Biochemist: The target is 2-C-methyl-D-erythritol 4-phosphate cytidylyltransferase (ispD) from Wigglesworthia glossinidia brevipalpis.

Target sequence: MINHPEIIVIFPAAGIGKRMGYKYPKQYIKIKNKTILEHSISLFIDKIYVKKILIAINKKDYWFNKLSILKNKKINIVIGGKSRTESVISALKFVSKVDWVLVHDAVRPCLHKNDLNKLLKVINISPFGAILAAPIYDTVKKSYGNFISHTIKRNKLWRALTPQLFNLKILINCLKIITSKGEIITDESSALEKCGYKLNLVHGRSDNIKITYPEDLNFANFFINNIKE

Starting antibody Fv, numbered sequentially along each chain: VH: QVQLVQSGAEVKKPGSSVKVSCKASGGTFSDYAMHWVRQAPGQGLEWIGQIIPMFGIAVYNQKFKDKATITADESTNTAYMELSSLRSEDTAVYYCARESYRGWEYLFDYWGQGTLVTVSS VL: DIQMTQSPSTLSASVGDRVTITCSASSSISNMHWYQQKPGKAPKLLIYAASSLESGVPARFSGSGSGTEFTLTISSLQPDDFATYYCQQHNSYPYTFGQGTKVEVK

In silico complex, binder last:
């Protein structure tokens, strides 16, 4: 039987930082009676083409087991590592029988369905993958210590967002190469770039924010109210 | 609320083909599966197949693989099912149904009104 | 293919009767539903995930079972409940329905 694409989604969620002033990791802060993590997962969980959702948590995570979402058959926990990259690699060990993976930030609760759909349509035209990205509006400065070095032209510059879509085998190989060289990366797409693969940019919405600072909670609360899907 | 409106009844001769439409409104179309189910007169329900519109790939019940062709048009939020080489036993009501996720299970909660296809000489 | 076998095929009952319909799957399933269909109408979701009542469905309807054996019960039949009932597995392709149980006036 010919079948639609099947996809596994990875959420690196092993961070323990408390930049938000809370006693617990920021992905467990609640907005409208759901944790930020649950909001970030919610768009994926009801999609028939999503075979499994792998959440990489800290081995000292005491909060995830209290979430009712754990009872959902699609949700699987893995123990993450000390870095985002290690957490994604840990999750990839449990990925099989699919050609495509998505990696999505555990603290991006405002993703719109239309952006996800645009990203996934890249499966029809690319063997490698794509990322959501948004244009940069502000002037970009390069620093030299505490001084301005120079202005970087912002045309053709983009903020990398998630989800990011990857060919499974290519992602695994690129992450192995990058880690063997001891290189530090901030997103998974840079591993493919460094291995010479051409990824598509998919224009996503600017309100697909990563919750980083306390004020982002107010923006997220507003944006979640305006998701009509 | 999601609403599914199907094309009108058809009377066809054996050997011809028919294309039934199902227009969706009130919800998203591209990323949820649209299914086709038939019911011959006085008979039960049979699943024909499904499509996820954004991928454009249909999955068929093997019984109907050579009979039915399922497509979707995202620009009009319309799914189609074409039946080829019609025979009298293809006389049935054909329903579209949208897949939804509830209680962590998939199900058919929205159905079209049905399209009667009658095949007679 | 997973076969869904309903029993009985036809059931004659009076208003107020307790009605029980069974559905057997040919292999173990975890995702099955019950639909009600009245003449000339599309099927209507009644019970999902074996036991969860759909919104707007009267409390006299209940579902139970797991694995291969499932039951739909109407605790006190009402005039509106004369219809045909279908079980359906949504567990694996191809999705299949039971042959139906017609509940008719005795």
């Amino acid at each position: 039987m010919i079948n639609h694409p099947e996809i596994i989604v990875i959420f690196p969620a092993a961070g323990i930082g408390k930049r938000m002033g809370y006693k617990y990791p920021k992905q467990y802060i609640k907005i409208k009676n759901k944790t930020i993590l649950e909001h970030s997962i919610s768009l994926f969980i009801d999609k028939i083409y999503v075979k499994k959702i792998l959440i990489a948590i800290n081995k000292k995570d005491y909060w995830f087991n209290k979430l009712s979402i754990l009872k959902n058959k699609k949700i699987n926990i893995v123990i993450g590592g000390k870095s985002r990259t290690e957490s994604v690699i840990s999750a990839l060990k449990f990925v099989s029988k699919v050609d495509w993976v998505l990696v999505h930030d555990a603290v991006r609760p405002c993703l719109h369905k239309n952006d996800l759909n645009k990203l996934l349509k890249v499966i029809n035209i690319s063997p490698f993958g794509a990322i959501l990205a948004a244009p940069i509006y502000d002037t970009v400065k390069k620093s030299y210590g505490n001084f301005i070095s120079h202005t970087i032209k912002r045309n053709k510059l983009w903020r990398a967002l998630t989800p990011q879509l990857f060919n499974l085998k290519i992602l695994i190989n690129c992450l192995k190469i990058i880690t063997s060289k001891g290189e530090i990366i901030t997103d998974e797409s840079s591993a493919l770039e460094k291995c010479g693969y051409k990824l598509n940019l998919v224009h996503g919405r600017s309100d697909n924010i990563k919750i980083t600072y306390p004020e982002d909670l107010n923006f997220a609360n507003f944006f979640i109210n305006n998701i009509k899907e | 609320q999601v609403q599914l409106v199907q094309s009108g009844a058809e009377v066809k001769k054996p050997g011809s083909s028919v294309k039934v439409s199902c227009k969706a409104s009130g919800g998203t179309f591209s990323d949820y599966a649209m299914h086709w189910v038939r019911q011959a007169p006085g008979q039960g329900l049979e699943w024909i197949g499904q499509i996820i519109p954004m991928f454009g790939i249909a999955v068929y019940n093997q019984k109907f693989k050579d009979k039915a062709t399922i497509t979707a048009d995202e620009s009009t939020n319309t799914a189609y099912m074409e039946l080829s080489s019609l025979r009298s036993e293809d006389t049935a009501v054909y329903y579209c149904a949208r897949e939804s996720y509830r209680g962590w299970e998939y199900l058919f909660d929205y159905w079209g009104q049905g399209t009667l296809v009658t095949v007679s000489s | 293919d997973i076969q869904m076998t309903q029993s009985p095929s036809t059931l004659s009952a009076s208003v107020g009767d307790r009605v029980t319909i069974t559905c057997s799957a040919s292999s173990s399933i975890s995702n099955m539903h019950w639909y009600q269909q009245k003449p000339g109408k599309a099927p209507k979701l009644l019970i999902y995930a074996a036991s969860s009542l759909e919104s707007g469905v009267p409390a006299r309807f209940s579902g139970s079972g797991s694995g291969t054996e499932f039951t739909l019960t109407i605790s006190s039949l009402q005039p509106d409940d004369f219809a045909t009932y279908y079980c359906q597995q949504h567990n694996s392709y191809p999705y299949t329905f039971g042959q139906g149980t017609k509940v008719e006036v005795k």

Structural biologist: All the structures are computed, so every effect on binding is a prediction rather than a measurement.

Biochemist: The first step is heavy W104G in CDR-H3, where the tryptophan rests against target I69, K71 and N72. If I order it, should I expect better or worse binding?

Structural biologist: Far worse; predicted binding drops sharply, and the starting design remains the parent. No reliable pose emerges. Glycine removes the side chain and may also leave the loop too flexible.

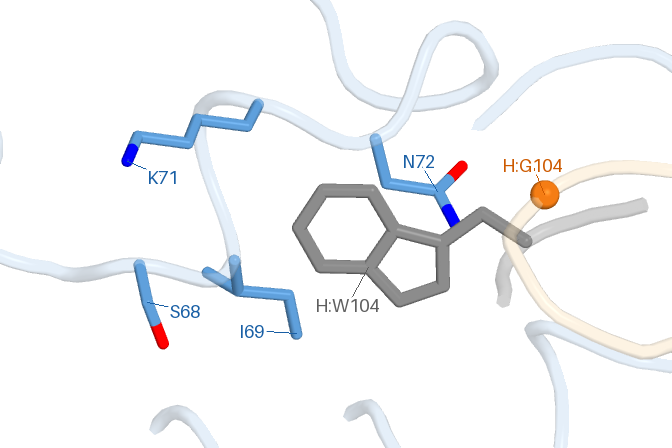
Heavy W104G, with the old side chain in gray, the new residue in orange, and target S68, I69, K71 and N72 in blue. Dashes in these pictures mark polar contacts in a single prediction; the text goes by what most predictions agree on, which may be fewer bonds.

Biochemist: Heavy Y101, in the same loop, touches target I45 and D46 and hydrogen-bonds to N72. My budget covers only improvements. Does Y101K qualify?

Structural biologist: It doesn't; predicted binding falls a long way. The pose is uncertain, but a flexible cation probably replaces the ring poorly beside this lysine-rich target surface.

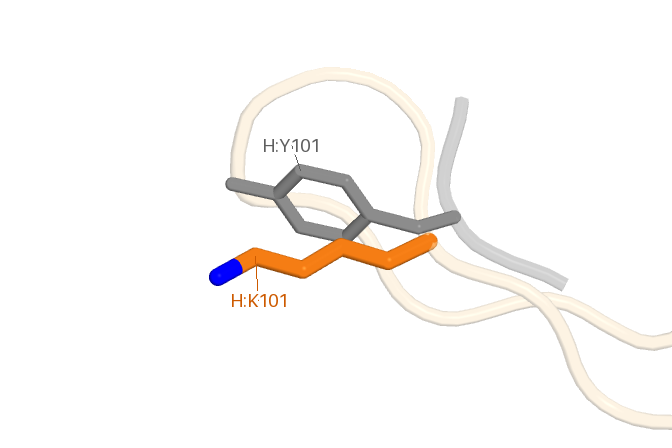
Heavy Y101K, with the parent overlaid on the variant's pose.

Biochemist: Then heavy Y101W, replacing those tyrosine contacts with a larger aromatic: gain, loss or wash?

Structural biologist: A large predicted loss, with no trustworthy placement. The indole may be too bulky, or unable to reproduce the bond to target N72.

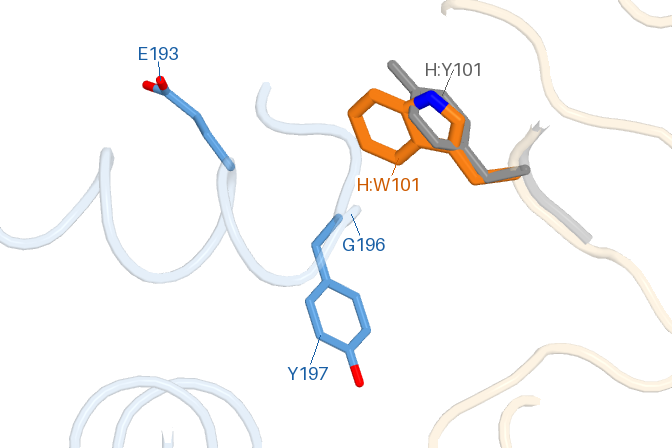
Heavy Y101W, with the parent overlaid on the variant's pose and target E193, G196 and Y197 drawn.

Biochemist: Heavy Y101F keeps the ring that meets target I45 and D46 and removes the hydroxyl. Is it better, worse or the same as the parent?

Structural biologist: Much worse in the prediction, again without a dependable pose. Only the hydroxyl differs, which suggests that its hydrogen bond to target N72 matters.

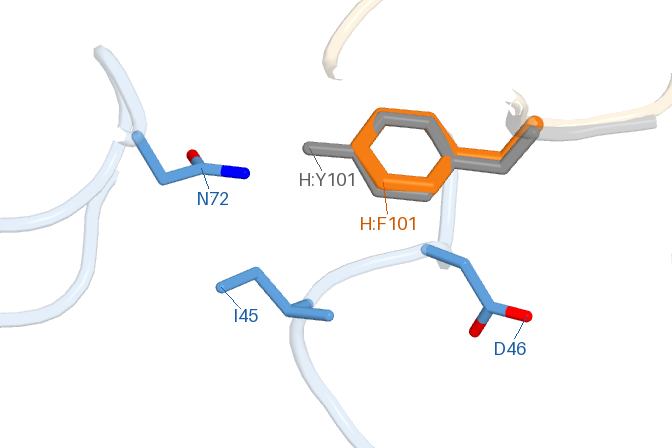
Heavy Y101F beside target I45, D46 and N72.

Biochemist: Heavy A33, in CDR-H1, makes no consistent target contact. Before I order A33K, does it bind better or worse?

Structural biologist: Worse; modelled binding drops steeply. There is no reliable pose to explain why, though a long, charged side chain may not fit where alanine does.

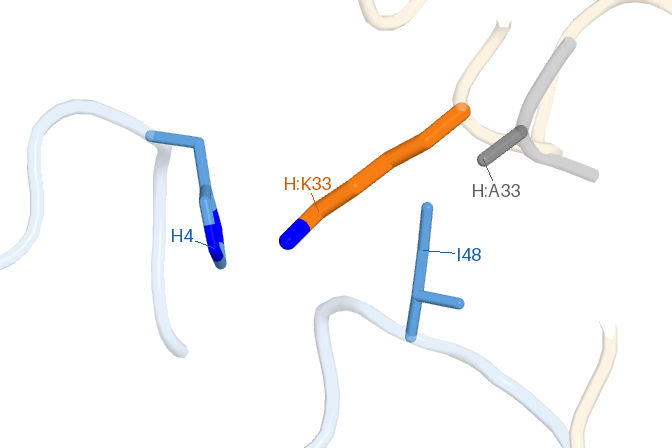
Heavy A33K with target H4 and I48.

Biochemist: Back to heavy W104 and its contacts with target I69, K71 and N72. Does W104S earn a place in the budget?

Structural biologist: It does; predicted binding goes up, and this becomes the parent. Serine sits against target K73, while light S30 loses its hydrogen bond to that lysine. The big ring appears dispensable, and serine may fit more easily while restraining the loop more than glycine does.

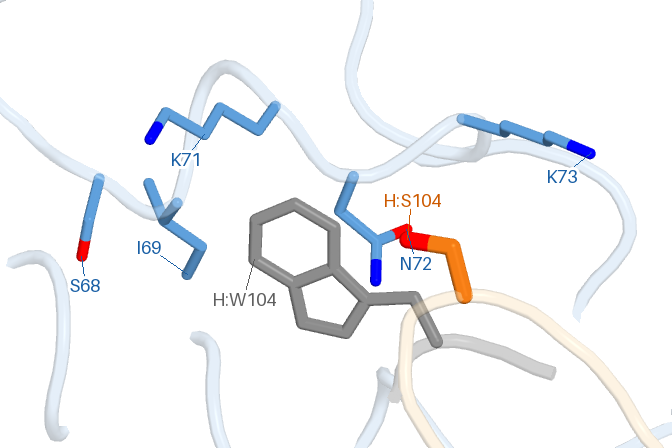
Heavy W104S among target S68, I69, K71, N72 and K73.

Biochemist: Heavy M54, in CDR-H2, lies against target Y49, N117 and L120. A quick check on M54F: gain, loss or wash?

Structural biologist: A predicted loss. Phenylalanine keeps those neighbours and adds contact and a backbone hydrogen bond with target K121. But the pose shifts, and heavy D31 loses its salt bridge to target K47. Accommodating the rigid ring seems to cost more than it brings.

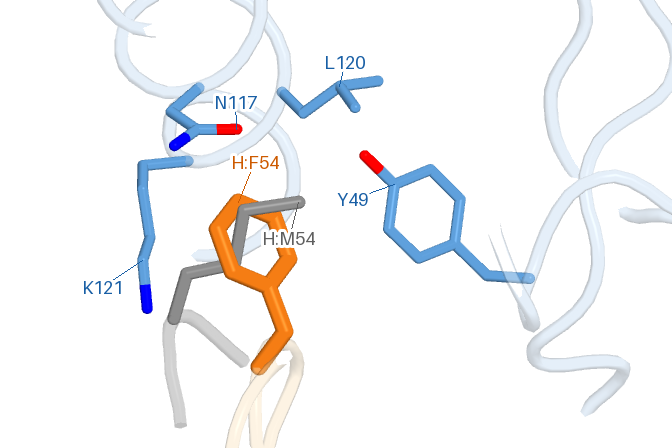
Heavy M54F with target Y49, N117, L120 and K121.

Biochemist: In this parent, heavy Y101 touches target I45, D46 and K74 and bonds to N72. How does Y101I compare: better, worse or the same?

Structural biologist: Worse, as modelled. Isoleucine contacts target D46 and I48 but cannot bond to N72, and heavy Y32 lets go of target D46. That again suggests this position needs both ring and hydroxyl.

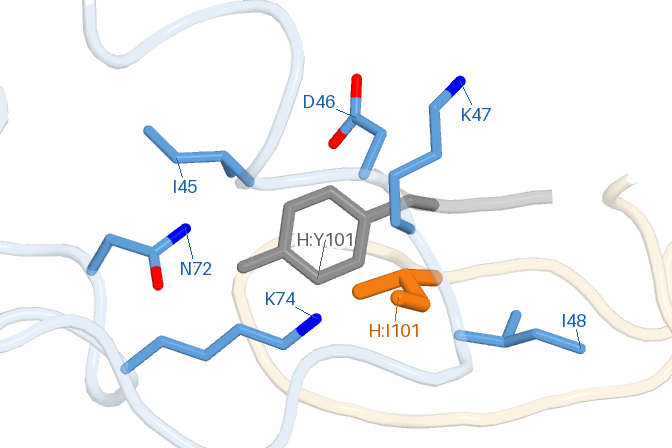
Heavy Y101I with target I45, D46, I48, N72 and K74.

Biochemist: I'm considering heavy M54L, at the methionine facing target Y49, N117 and L120. Does binding improve or drop?

Structural biologist: It is predicted to improve, so leucine is carried forward. It keeps those contacts and reaches target K121. Heavy A33 now meets target I48, although heavy Y32 loses target D46 and heavy D31 loses target N117. A compact, branched hydrophobe probably fits this patch better than methionine or a ring.

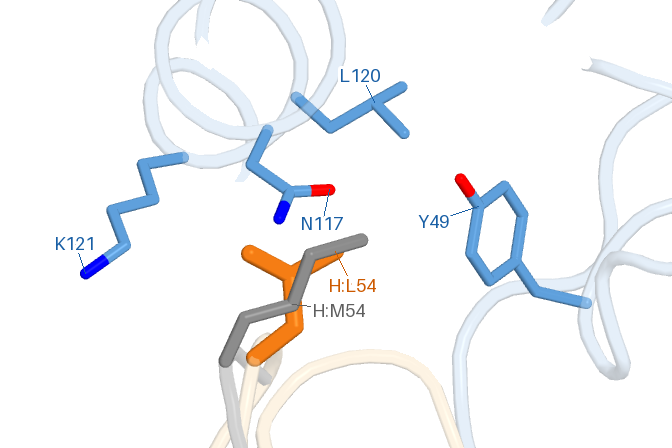
Heavy M54L beside target Y49, N117, L120 and K121.

Biochemist: Heavy V59, also in CDR-H2, touches target N3. Does V59M qualify as an improvement worth paying for?

Structural biologist: It doesn't; predicted binding is about flat, and the parent stays. Methionine only grazes target I2, N3 and H4, while contacts elsewhere come and go. Extra hydrophobic length seems to offer little here.

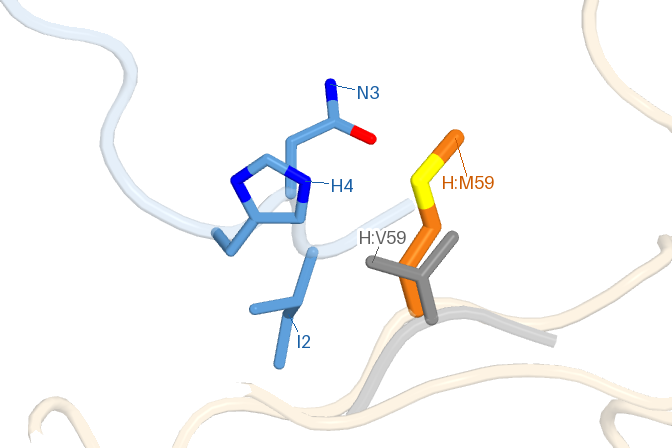
Heavy V59M near target I2, N3 and H4.

Biochemist: And heavy V59D, at that same valine beside target N3: gain, loss or wash?

Structural biologist: A predicted gain, giving a new parent. Aspartate contacts target I2, N3 and H4, hydrogen-bonding to the backbone of N3 and H4 and to the H4 side chain. Heavy I57 picks up target N3, light Y93 leans on target H4, and heavy Y106 bonds to the backbone of target I48. The carboxylate probably secures the target's N-terminal segment through bonds that neither valine nor methionine can offer.

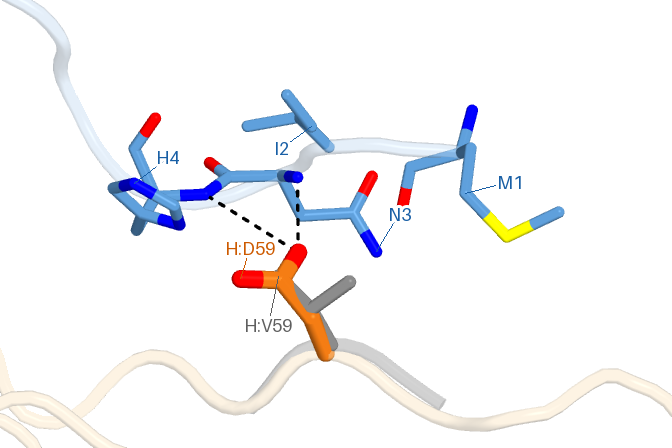
Heavy V59D with target M1, I2, N3 and H4.

Biochemist: Heavy D31, in CDR-H1, forms a salt bridge with target K47. Is D31H better, worse or the same?

Structural biologist: Worse, by prediction. Histidine touches target K47, L116 and N117, and bonds to Y49 and the K113 backbone. However, the salt bridge goes, as do the bonds from heavy Q50 to target H4 and from heavy S104 to the target K73 backbone. The new contacts apparently cannot repay those losses.

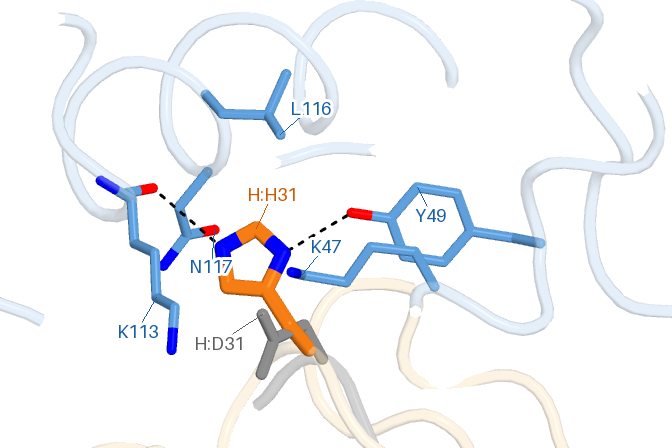
Heavy D31H among target K47, Y49, K113, L116 and N117.

Biochemist: Heavy L54 sits against target Y49, N117, L120 and K121. Would ordering L54Q get me better or worse binding?

Structural biologist: Worse; expected binding drops. Glutamine keeps target Y49 and N117 and makes backbone-mediated hydrogen bonds with N117 and K121, but loses L120. A polar amide is probably a poor exchange for that hydrophobic contact.

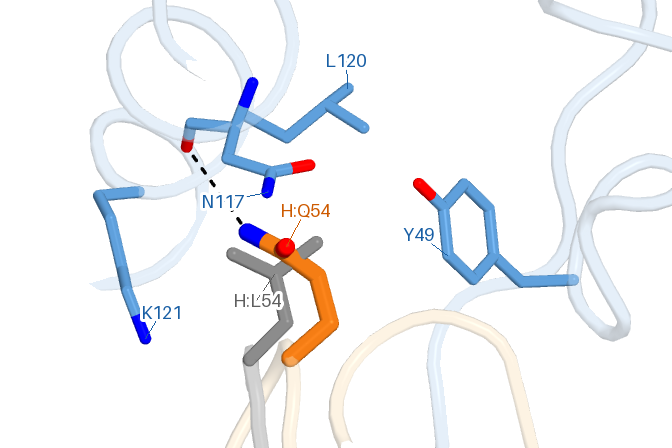
Heavy L54Q with target Y49, N117, L120 and K121.

Biochemist: Heavy T28, in CDR-H1, touches and hydrogen-bonds to target K113. Does T28D make the budget?

Structural biologist: It doesn't; computed binding is about level, so threonine stays. Aspartate forms a salt bridge with target K113, while some packing against target H4 and I45 is lost elsewhere. One polar interaction may simply be standing in for another.

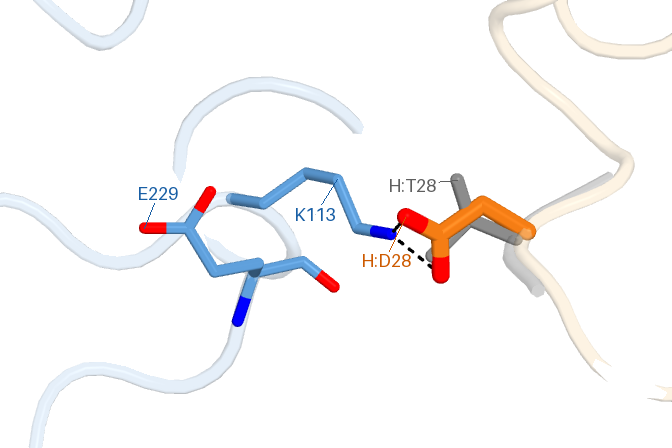
Heavy T28D with target K113 and E229.

Biochemist: Which design comes out best overall?

Structural biologist: The one carrying the heavy substitutions M54L, V59D and W104S. It is predicted to bind far better than the start, and its interface is modelled with confidence.

Its sequence is: VH: QVQLVQSGAEVKKPGSSVKVSCKASGGTFSDYAMHWVRQAPGQGLEWIGQIIPLFGIADYNQKFKDKATITADESTNTAYMELSSLRSEDTAVYYCARESYRGSEYLFDYWGQGTLVTVSS VL: DIQMTQSPSTLSASVGDRVTITCSASSSISNMHWYQQKPGKAPKLLIYAASSLESGVPARFSGSGSGTEFTLTISSLQPDDFATYYCQQHNSYPYTFGQGTKVEVK

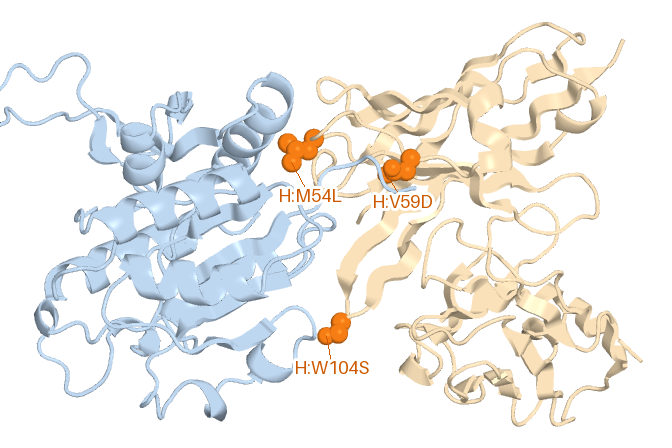
The whole final complex, with the target in pale blue, the binder in pale orange and the side chains that differ from the start as orange spheres.

Biochemist: So what does this target want from a binder?

Structural biologist: The predictions favor an interface carried mostly by the heavy chain. In CDR-H2, they favor a medium-sized aliphatic residue, leucine, at heavy 54, sharing target Y49 and L120 with heavy F55. At heavy 59 they favor aspartate, which accepts hydrogen bonds from the target's N-terminal segment.

In CDR-H3, they favor tyrosine at heavy 101, with its ring against target I45 and D46 and its hydroxyl at N72. Heavy 104 does best with a small polar serine, which bonds to the target K73 backbone in the final model.

Acidic residues meet several target lysines. Heavy D31 with target K47 looks worth keeping. Heavy E74 and E105 pair with target K121 and K73, though no step tests them. Another salt bridge is no guarantee of a gain, since threonine and aspartate fare alike at heavy 28.

The predictions argue against glycine at heavy 104, lysine at heavy 33, histidine at heavy 31, phenylalanine or glutamine at heavy 54, and every replacement tried for heavy Y101. They favor weighing each substitution across the whole interface, because new local contacts can come with losses elsewhere.